# A nanobody at the surface of phosphatase NudJ

The surface that this nanobody covers on phosphatase NudJ, from Pseudomonadota, is made largely of loops and strands, with helices contributing alongside. It mixes aromatic rings and small polar side chains with charges of both signs.

Target sequence: MKIERERPYLAIYCIVRNGDKVLMLQRSNTGYADGKWSFPAGHVDEGESLTCAASRELKEETGLDLAQSDWIFRTIMHRRTADRRIIDVFMEATNWQGRPVNTEPYKCSALEFISPANASIELVDYITPVFHSLSENVVENYLEWGWGNNND

Starting nanobody: QVQLQESGGGLVQAGGSLRLSCAASGQTFSNYVFGWFRQAPGKEREFVALINLDPDNTYYADSVQGRFTISRDNAETTVYLQMNSLKPEDTAVYYCAAFKADPDDPSGDFKYWGQGTQVTVSS

The two are predicted to dock like this:
């Protein structure tokens, strides 16, 4: 008898700071959480490392060019939904230049630098603890979401 | 999964009209966001139009606004692109694309693509 192994999806989230603010995009026309704010993000493609995915997604969504060496680890979230498990990896840009632009306006209605202390921003729910932690010196590097004990 | 097949392309005179169809087969048509993209020779593929789960919720590239209309028919599991006032610069291969509206994958990246249909607008 073969034991089935967990096969979670893998997603990358790009944290880009400008002073005390963080680059955020407002979702539009995606069918999920439209109107809410999130980091630039996407799935890690087959055969792709996390830092490769971070650079690709940031370029695709904002036009910013970062090398794979320009990322540092911040947080992993183990997220459970009705249909699957996801590993969300949050990576922060250490050095970047240029001006971010909204390169996918059909699914992103705004791209802005927003303070992590902003209590009125409407966020995609599971990124909320990560976003607000960016205003503090203490960083939780492992989080769980949707497992019934923390924030269901 | 969903499979997509475009039809309705062809040769048309400038100022004319053409309607493209995208037949979708597979699971739950009503849970998918659909779009049309196009690619002219030597150019990058570009966004044309999108229709959300709610058929009244549509979005258009500036270059086609007011001339093209995207629609969907859930009973026929088909997406349409009505193209009016066609210009030579609309010449391209047109692709139907889709993604499932999915809280588990909020990227909104189009994952399913048809093989394309050629539209040629002659002057």
């Amino acid at each position: 008898m073969k034991i089935e192994r967990e096969r979670p999806y893998l997603a990358i989230y790009c944290i880009v700071r400008n002073g005390d603010k963080v680059l955020m995009l407002q979702r539009s026309n995606t069918g999920y959480a439209d109107g809410k704010w999130s980091f630039p993000a996407g799935h890690v493609d087959e055969g792709e490392s996390l830092t490769c995915a971070a650079s690709r997604e940031l370029k695709e969504e904002t036009g910013l060019d970062l090398a794979q060496s320009d990322w540092i680890f911040r947080t992993i979230m183990h997220r459970r939904t009705a249909d699957r498990r996801i590993i969300d990896v949050f990576m922060e840009a250490t050095n970047w230049q240029g001006r971010p632009v909204n390169t996918e306006p059909y699914k992103c209605s705004a791209l802005e630098f927003i303070s992590p202390a902003n209590a009125s921003i409407e966020l995609v729910d599971y990124i909320t603890p990560v976003f607000h932690s960016l205003s503090e010196n203490v960083v939780e590097n492992y989080l769980e979401w949707g497992w019934g004990n923390n924030n269901d | 999964q969903v499979q997509l097949q475009e039809s309705g392309g062809g040769l048309v005179q400038a100022g004319g009209s053409l309607r493209l169809s995208c037949a979708a087969s597979g699971q739950t048509f009503s849970n998918y966001v659909f779009g049309w993209f196009r690619q002219a020779p030597g150019k990058e593929r570009e966004f044309v139009a999108l229709i959300n789960l709610d058929p009244d919720n549509t979005y258009y590239a500036d270059s086609v606004q007011g001339r093209f209309t995207i629609s969907r028919d859930n009973a026929e599991t088909t997406v349409y692109l009505q193209m009016n006032s066609l210009k030579p610069e609309d010449t391209a291969v047109y692709y139907c694309a889709a993604f499932k509206a999915d809280p588990d994958d909020p990227s909104g990246d189009f994952k399913y693509w048809g093989q394309g249909t050629q539209v040629t607008v002659s002057s």

Residues are numbered sequentially along each chain, with no antibody numbering scheme. Every structure and every effect on binding described here comes from computation, not from a laboratory experiment.

## Around CDR2 and the middle of CDR3

In terms of binding, is Y59->I in CDR2 an improvement or a regression over the starting design?

Prediction: a regression. The binder's Y59 rests against target P105 and Y106, a proline and an aromatic ring that suit its flat face. The isoleucine variant cannot be placed reliably on the target, so blaming the loss of that ring is only an inference. Tyrosine stays.

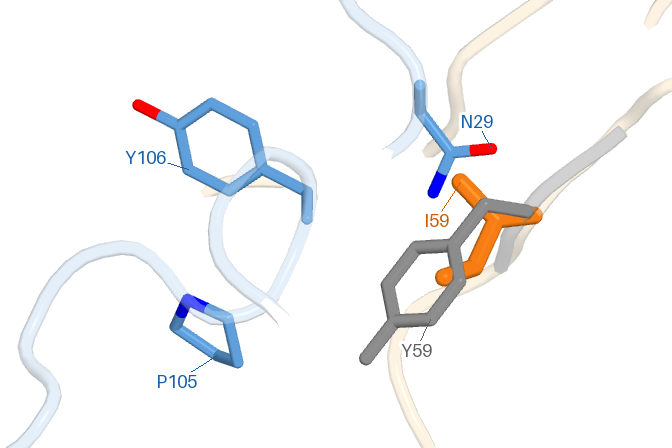
Y59->I, with the old side chain in gray, the new one in orange, and target N29, P105 and Y106 in blue. Each close-up shows one of several predicted models, with close polar atoms joined by dashes; the text follows the consensus of the predictions, so the two can differ.

P106->A in the binder's CDR3: keep or toss?

Prediction: either, as binding is essentially unaffected. Proline lies against target Y32, alanine against target Y13, and both hydrogen-bond through the backbone to target R27. Binder N52 and S107 also pick up contacts with target N29 and G42, respectively. The backbone bond may matter more here than the side chain. With no clear gain, proline remains.

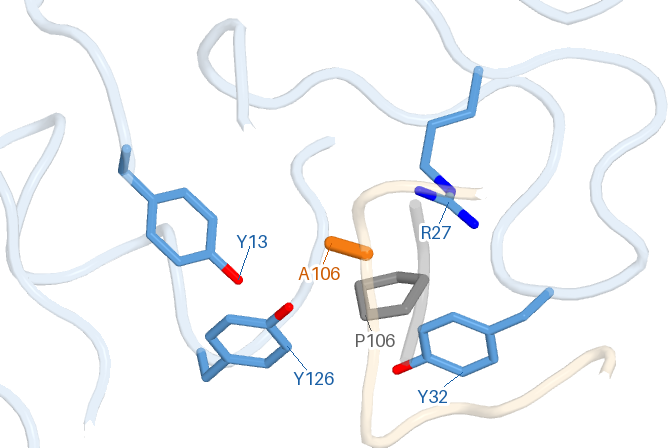
P106->A beside target Y13, R27, Y32 and Y126.

Following L50->E in CDR2, how does the binder compare with the best design so far?

Prediction: it binds far worse. The binder's L50 sits against target N29, and with glutamate there is no trustworthy model of the complex to inspect. A plausible reading is that a snug site suited to leucine offers a charge too little in return for shedding its water. The edit is dropped.

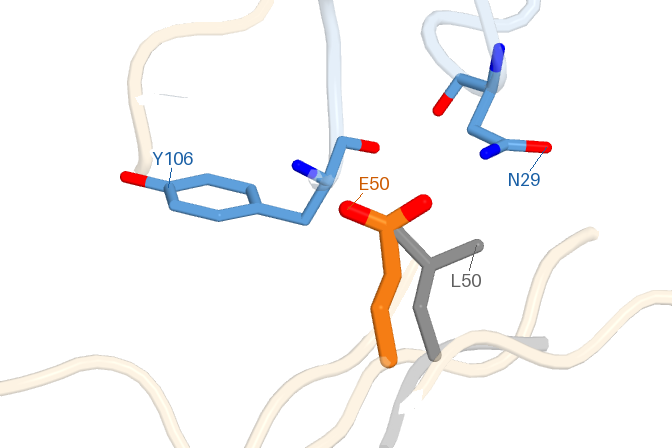
L50->E near target N29 and Y106.

## CDR1 and the surrounding loops

True or false: with V33->I in CDR1, the binder holds the target less tightly.

Prediction: false; it binds more tightly. Valine only grazes target N29 and T30, whereas isoleucine, one carbon larger, settles against T30. Binder N52 also gains a hydrogen bond to target N29. The added bulk probably fills a small gap and seats this target loop better. The variant becomes the best design so far.

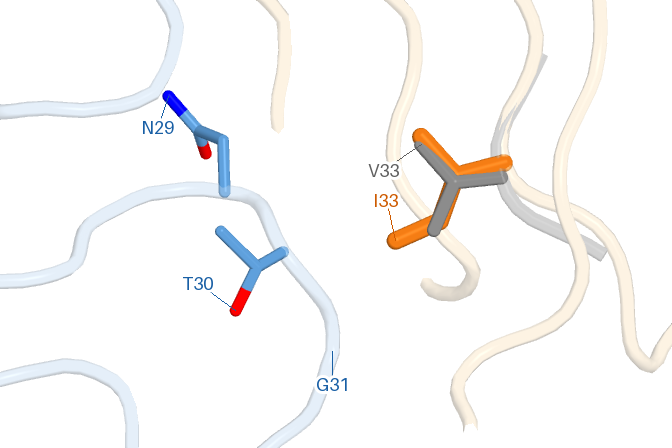
V33->I facing target N29, T30 and G31.

Would you expect G108->R in CDR3 to loosen the binder's hold?

Prediction: yes, it loosens. Glycine hardly meets target T30 and K107. Arginine presses against both and against target R27, forms salt bridges with target E61 and E104, and adds backbone hydrogen bonds with K107. However, it brings positive charge close to R27 and K107, and binder P106 loses its backbone bond to R27. Those costs seem to outweigh the new contacts, and glycine stays.

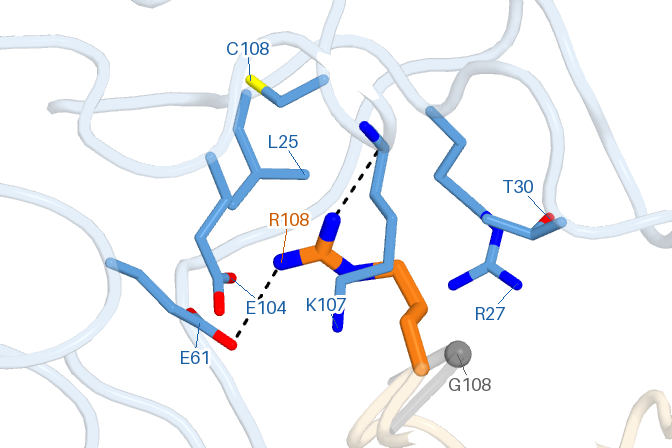
G108->R among target R27, T30, E61, E104 and K107.

Will P106->E let the binder engage the target more strongly?

Prediction: no, about as strongly. Glutamate preserves the contact with target Y32 and the backbone bond to target R27, and adds a salt bridge to target R79. Nearby, binder D104 trades packing against target T81 for a backbone bond to target R84. Proline, alanine and glutamate all keep the R27 bond, which may be why they fare alike. Proline is retained.

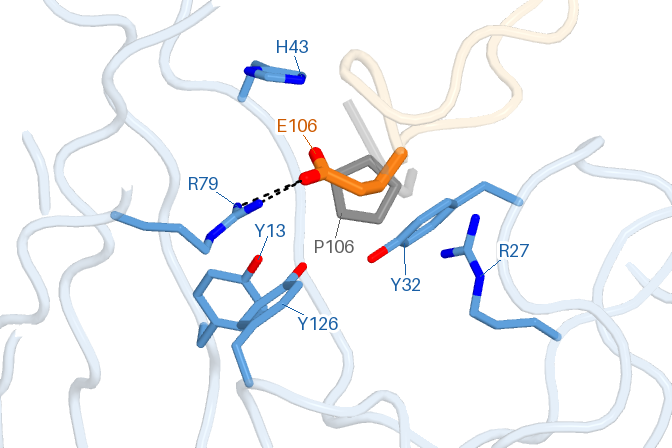
P106->E with target R27, Y32 and R79.

Is F99->Y in CDR3 an improvement or a regression for binding?

Prediction: a regression. Both rings lie against target T30, and the new hydroxyl hydrogen-bonds to the backbone of target N29 and T30. Meanwhile, binder N52 loses its bond to N29. That loss, along with the cost of taking a hydroxyl out of water, may exceed what the new bonds return. Phenylalanine stays.

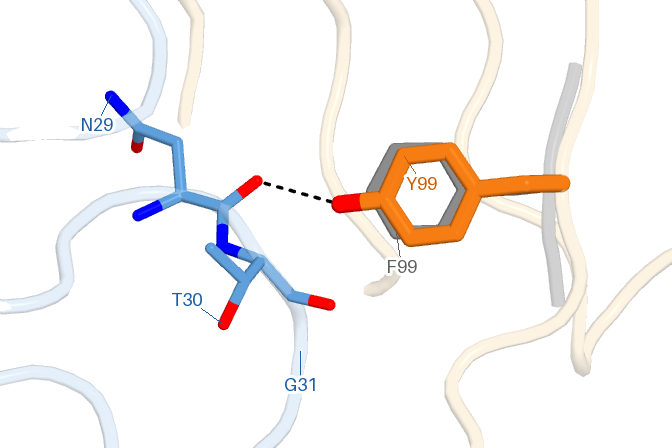
F99->Y alongside target N29, T30 and G31.

Y59->D, back in CDR2: keep or toss?

Prediction: toss; binding worsens. Where tyrosine leans on target P105 and Y106, the short aspartate scarcely reaches them or target N29. A new backbone bond from binder D104 to target R84 does not make up the difference. Since a hydrophobic and a charged replacement both fall short, this site appears to favor the broad aromatic ring.

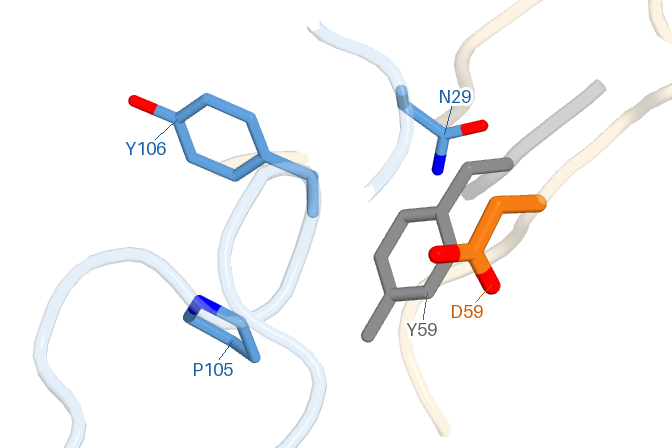
Y59->D near target N29, P105 and Y106.

## CDR3 and the target's charged patches

Following D104->G, how does the binder compare with the best design so far?

Prediction: it binds better. The binder's aspartate looks well employed: it touches target T81, R84 and I86, with a hydrogen bond to T81 and a salt bridge to R84. Glycine gives these up for a backbone bond to target R79. Binder D105 gains a backbone bond to target R27, and binder D102 now packs against R84, though close to the negative target D83. Glycine's flexibility probably lets the loop bring its backbone into a better fit. The edit is carried forward with I33.

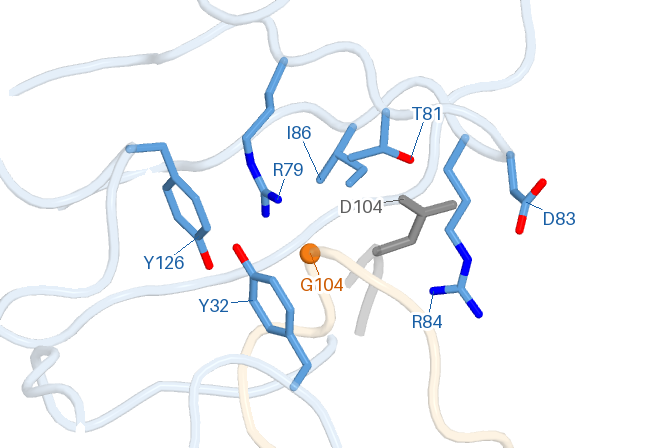
D104->G among target R79, T81, D83, R84 and I86.

True or false: the D109->T variant binds less tightly than the best design so far.

Prediction: true, it binds less tightly. Binder D109 forms a salt bridge with target K107 while sitting near the like charges of target E57 and E61. Threonine removes that repulsion but replaces the bridge with a hydrogen bond. Other contacts shift too: binder G108 gains a backbone bond to K107, while target R84 loses its packing with binder D102 and has the positive binder K100 nearby. The salt bridge seems worth its acidic surroundings, and aspartate stays.

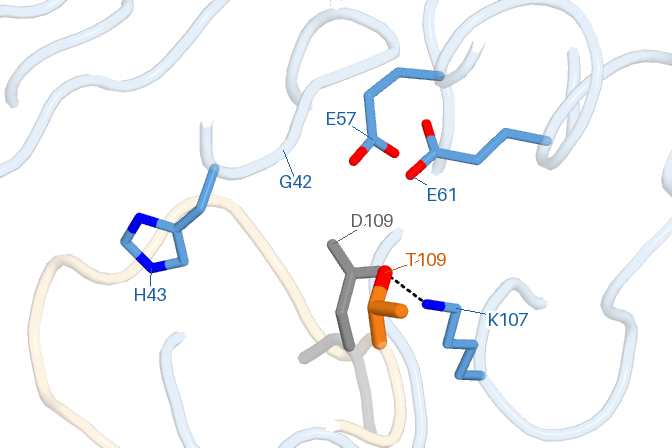
D109->T with target E57, E61 and K107.

Would you expect D109->M to loosen the hold on the target?

Prediction: yes, and by a wide margin. Methionine merely brushes target R56, E57, E60 and K107, and the salt bridge is gone. Binder D102 loses its packing against target R84, and binder P106 exchanges target A11 for G42. Unlike threonine, methionine gives the lysine no hydrogen bond, which may explain the steeper decline. The edit is discarded.

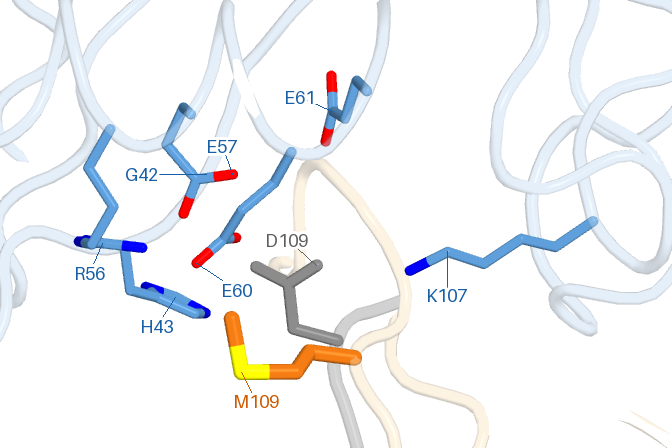
D109->M near target R56, E57, E60 and K107.

Will D102->Q let the binder engage the target more strongly?

Prediction: yes, more strongly. Aspartate forms a salt bridge with target R84 but lies close to the negative target D83. Neutral glutamine still rests against R84 and hydrogen-bonds to D83. Turning a repelling neighbor into a partner apparently repays the lost bridge. This edit joins I33 and G104 in the best design so far.

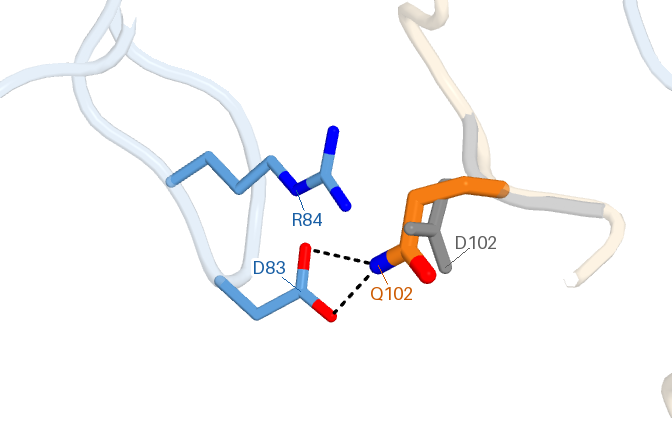
D102->Q beside target D83 and R84.

In terms of binding, is D109->L an improvement or a regression?

Prediction: a large regression. Leucine gives up the salt bridge and makes only glancing contact with target E60 and K107. Binder P106 gains a contact with target G42, as it does with threonine or methionine at 109, without rescuing the design. Together these trials suggest an order for this charged site: aspartate first, a neutral hydrogen-bonding group next, and hydrophobic side chains last. Aspartate remains.

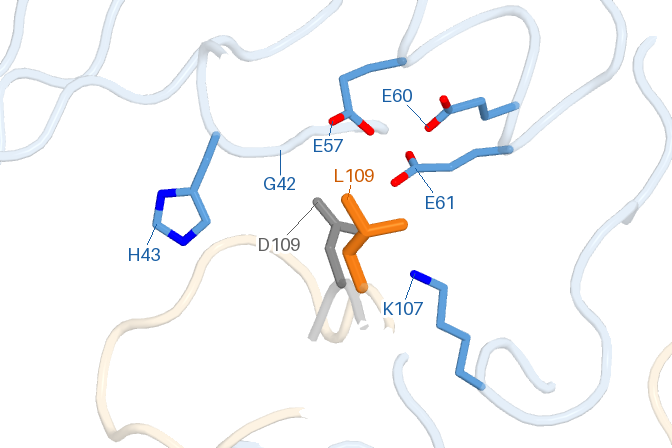
D109->L among target E57, E60, E61 and K107.

## Where CDR3 meets target G31 and Y32

P103->N: keep or toss, as far as binding goes?

Prediction: either; binding is about the same. In the best design so far, proline only skims target Y32 and T81. Asparagine makes fuller contact with Y32, but binder Q102 loses its hydrogen bond to target D83. The gain and loss may cancel, and proline stays.

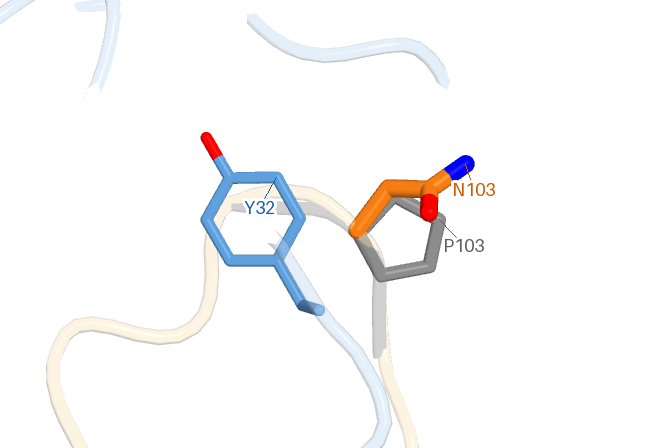
P103->N next to target Y32.

Following A101->T, how does the binder compare with the best design so far?

Prediction: it binds comparably. Alanine lies at the edge of contact with target T30 and G31. The larger threonine reaches G31 properly, and binder Q102 gains a hydrogen bond to target R84. The contacts do not explain why these additions bring no clear benefit. Alanine is kept.

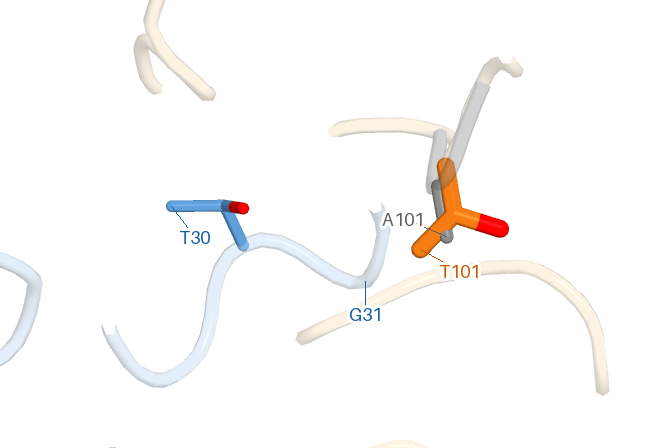
A101->T beside target T30 and G31.

## The whole interface

The best design overall combines V33->I, D102->Q and D104->G, and is predicted to bind far better than the starting nanobody.

Final nanobody: QVQLQESGGGLVQAGGSLRLSCAASGQTFSNYIFGWFRQAPGKEREFVALINLDPDNTYYADSVQGRFTISRDNAETTVYLQMNSLKPEDTAVYYCAAFKAQPGDPSGDFKYWGQGTQVTVSS

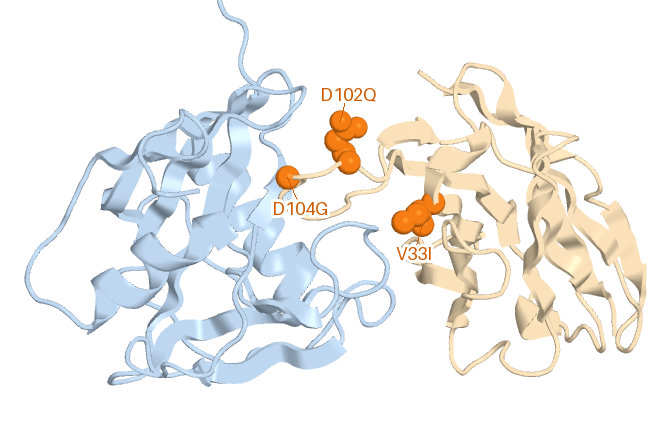
The final complex, with the target in pale blue, the binder in pale orange, and side chains that differ from the start as orange spheres.

What, then, does this target want from a binder? Around target P105 and Y106, the predictions favor an aromatic ring at binder position 59, accompanied by the untested F37, F47 and F110. Against target N29 and T30, they favor nonpolar packing from binder I33, L50 and F99, with a hydrogen bond from N52.

Along CDR3, they favor a neutral amide at 102 facing target D83 and R84, glycine at 104 with its backbone bond to target R79, and aspartate at 109 paired with target K107. Binder positions 101, 103 and 106 tolerate the replacements tried, with 106 keeping its backbone bond to target R27 through each of its own edits.

In the binder, the predictions argue against a negative charge at 50, loss of the ring at 59, a hydroxyl on the ring at 99, a bulky positive residue at 108, and an uncharged side chain at 109, especially a hydrophobic one.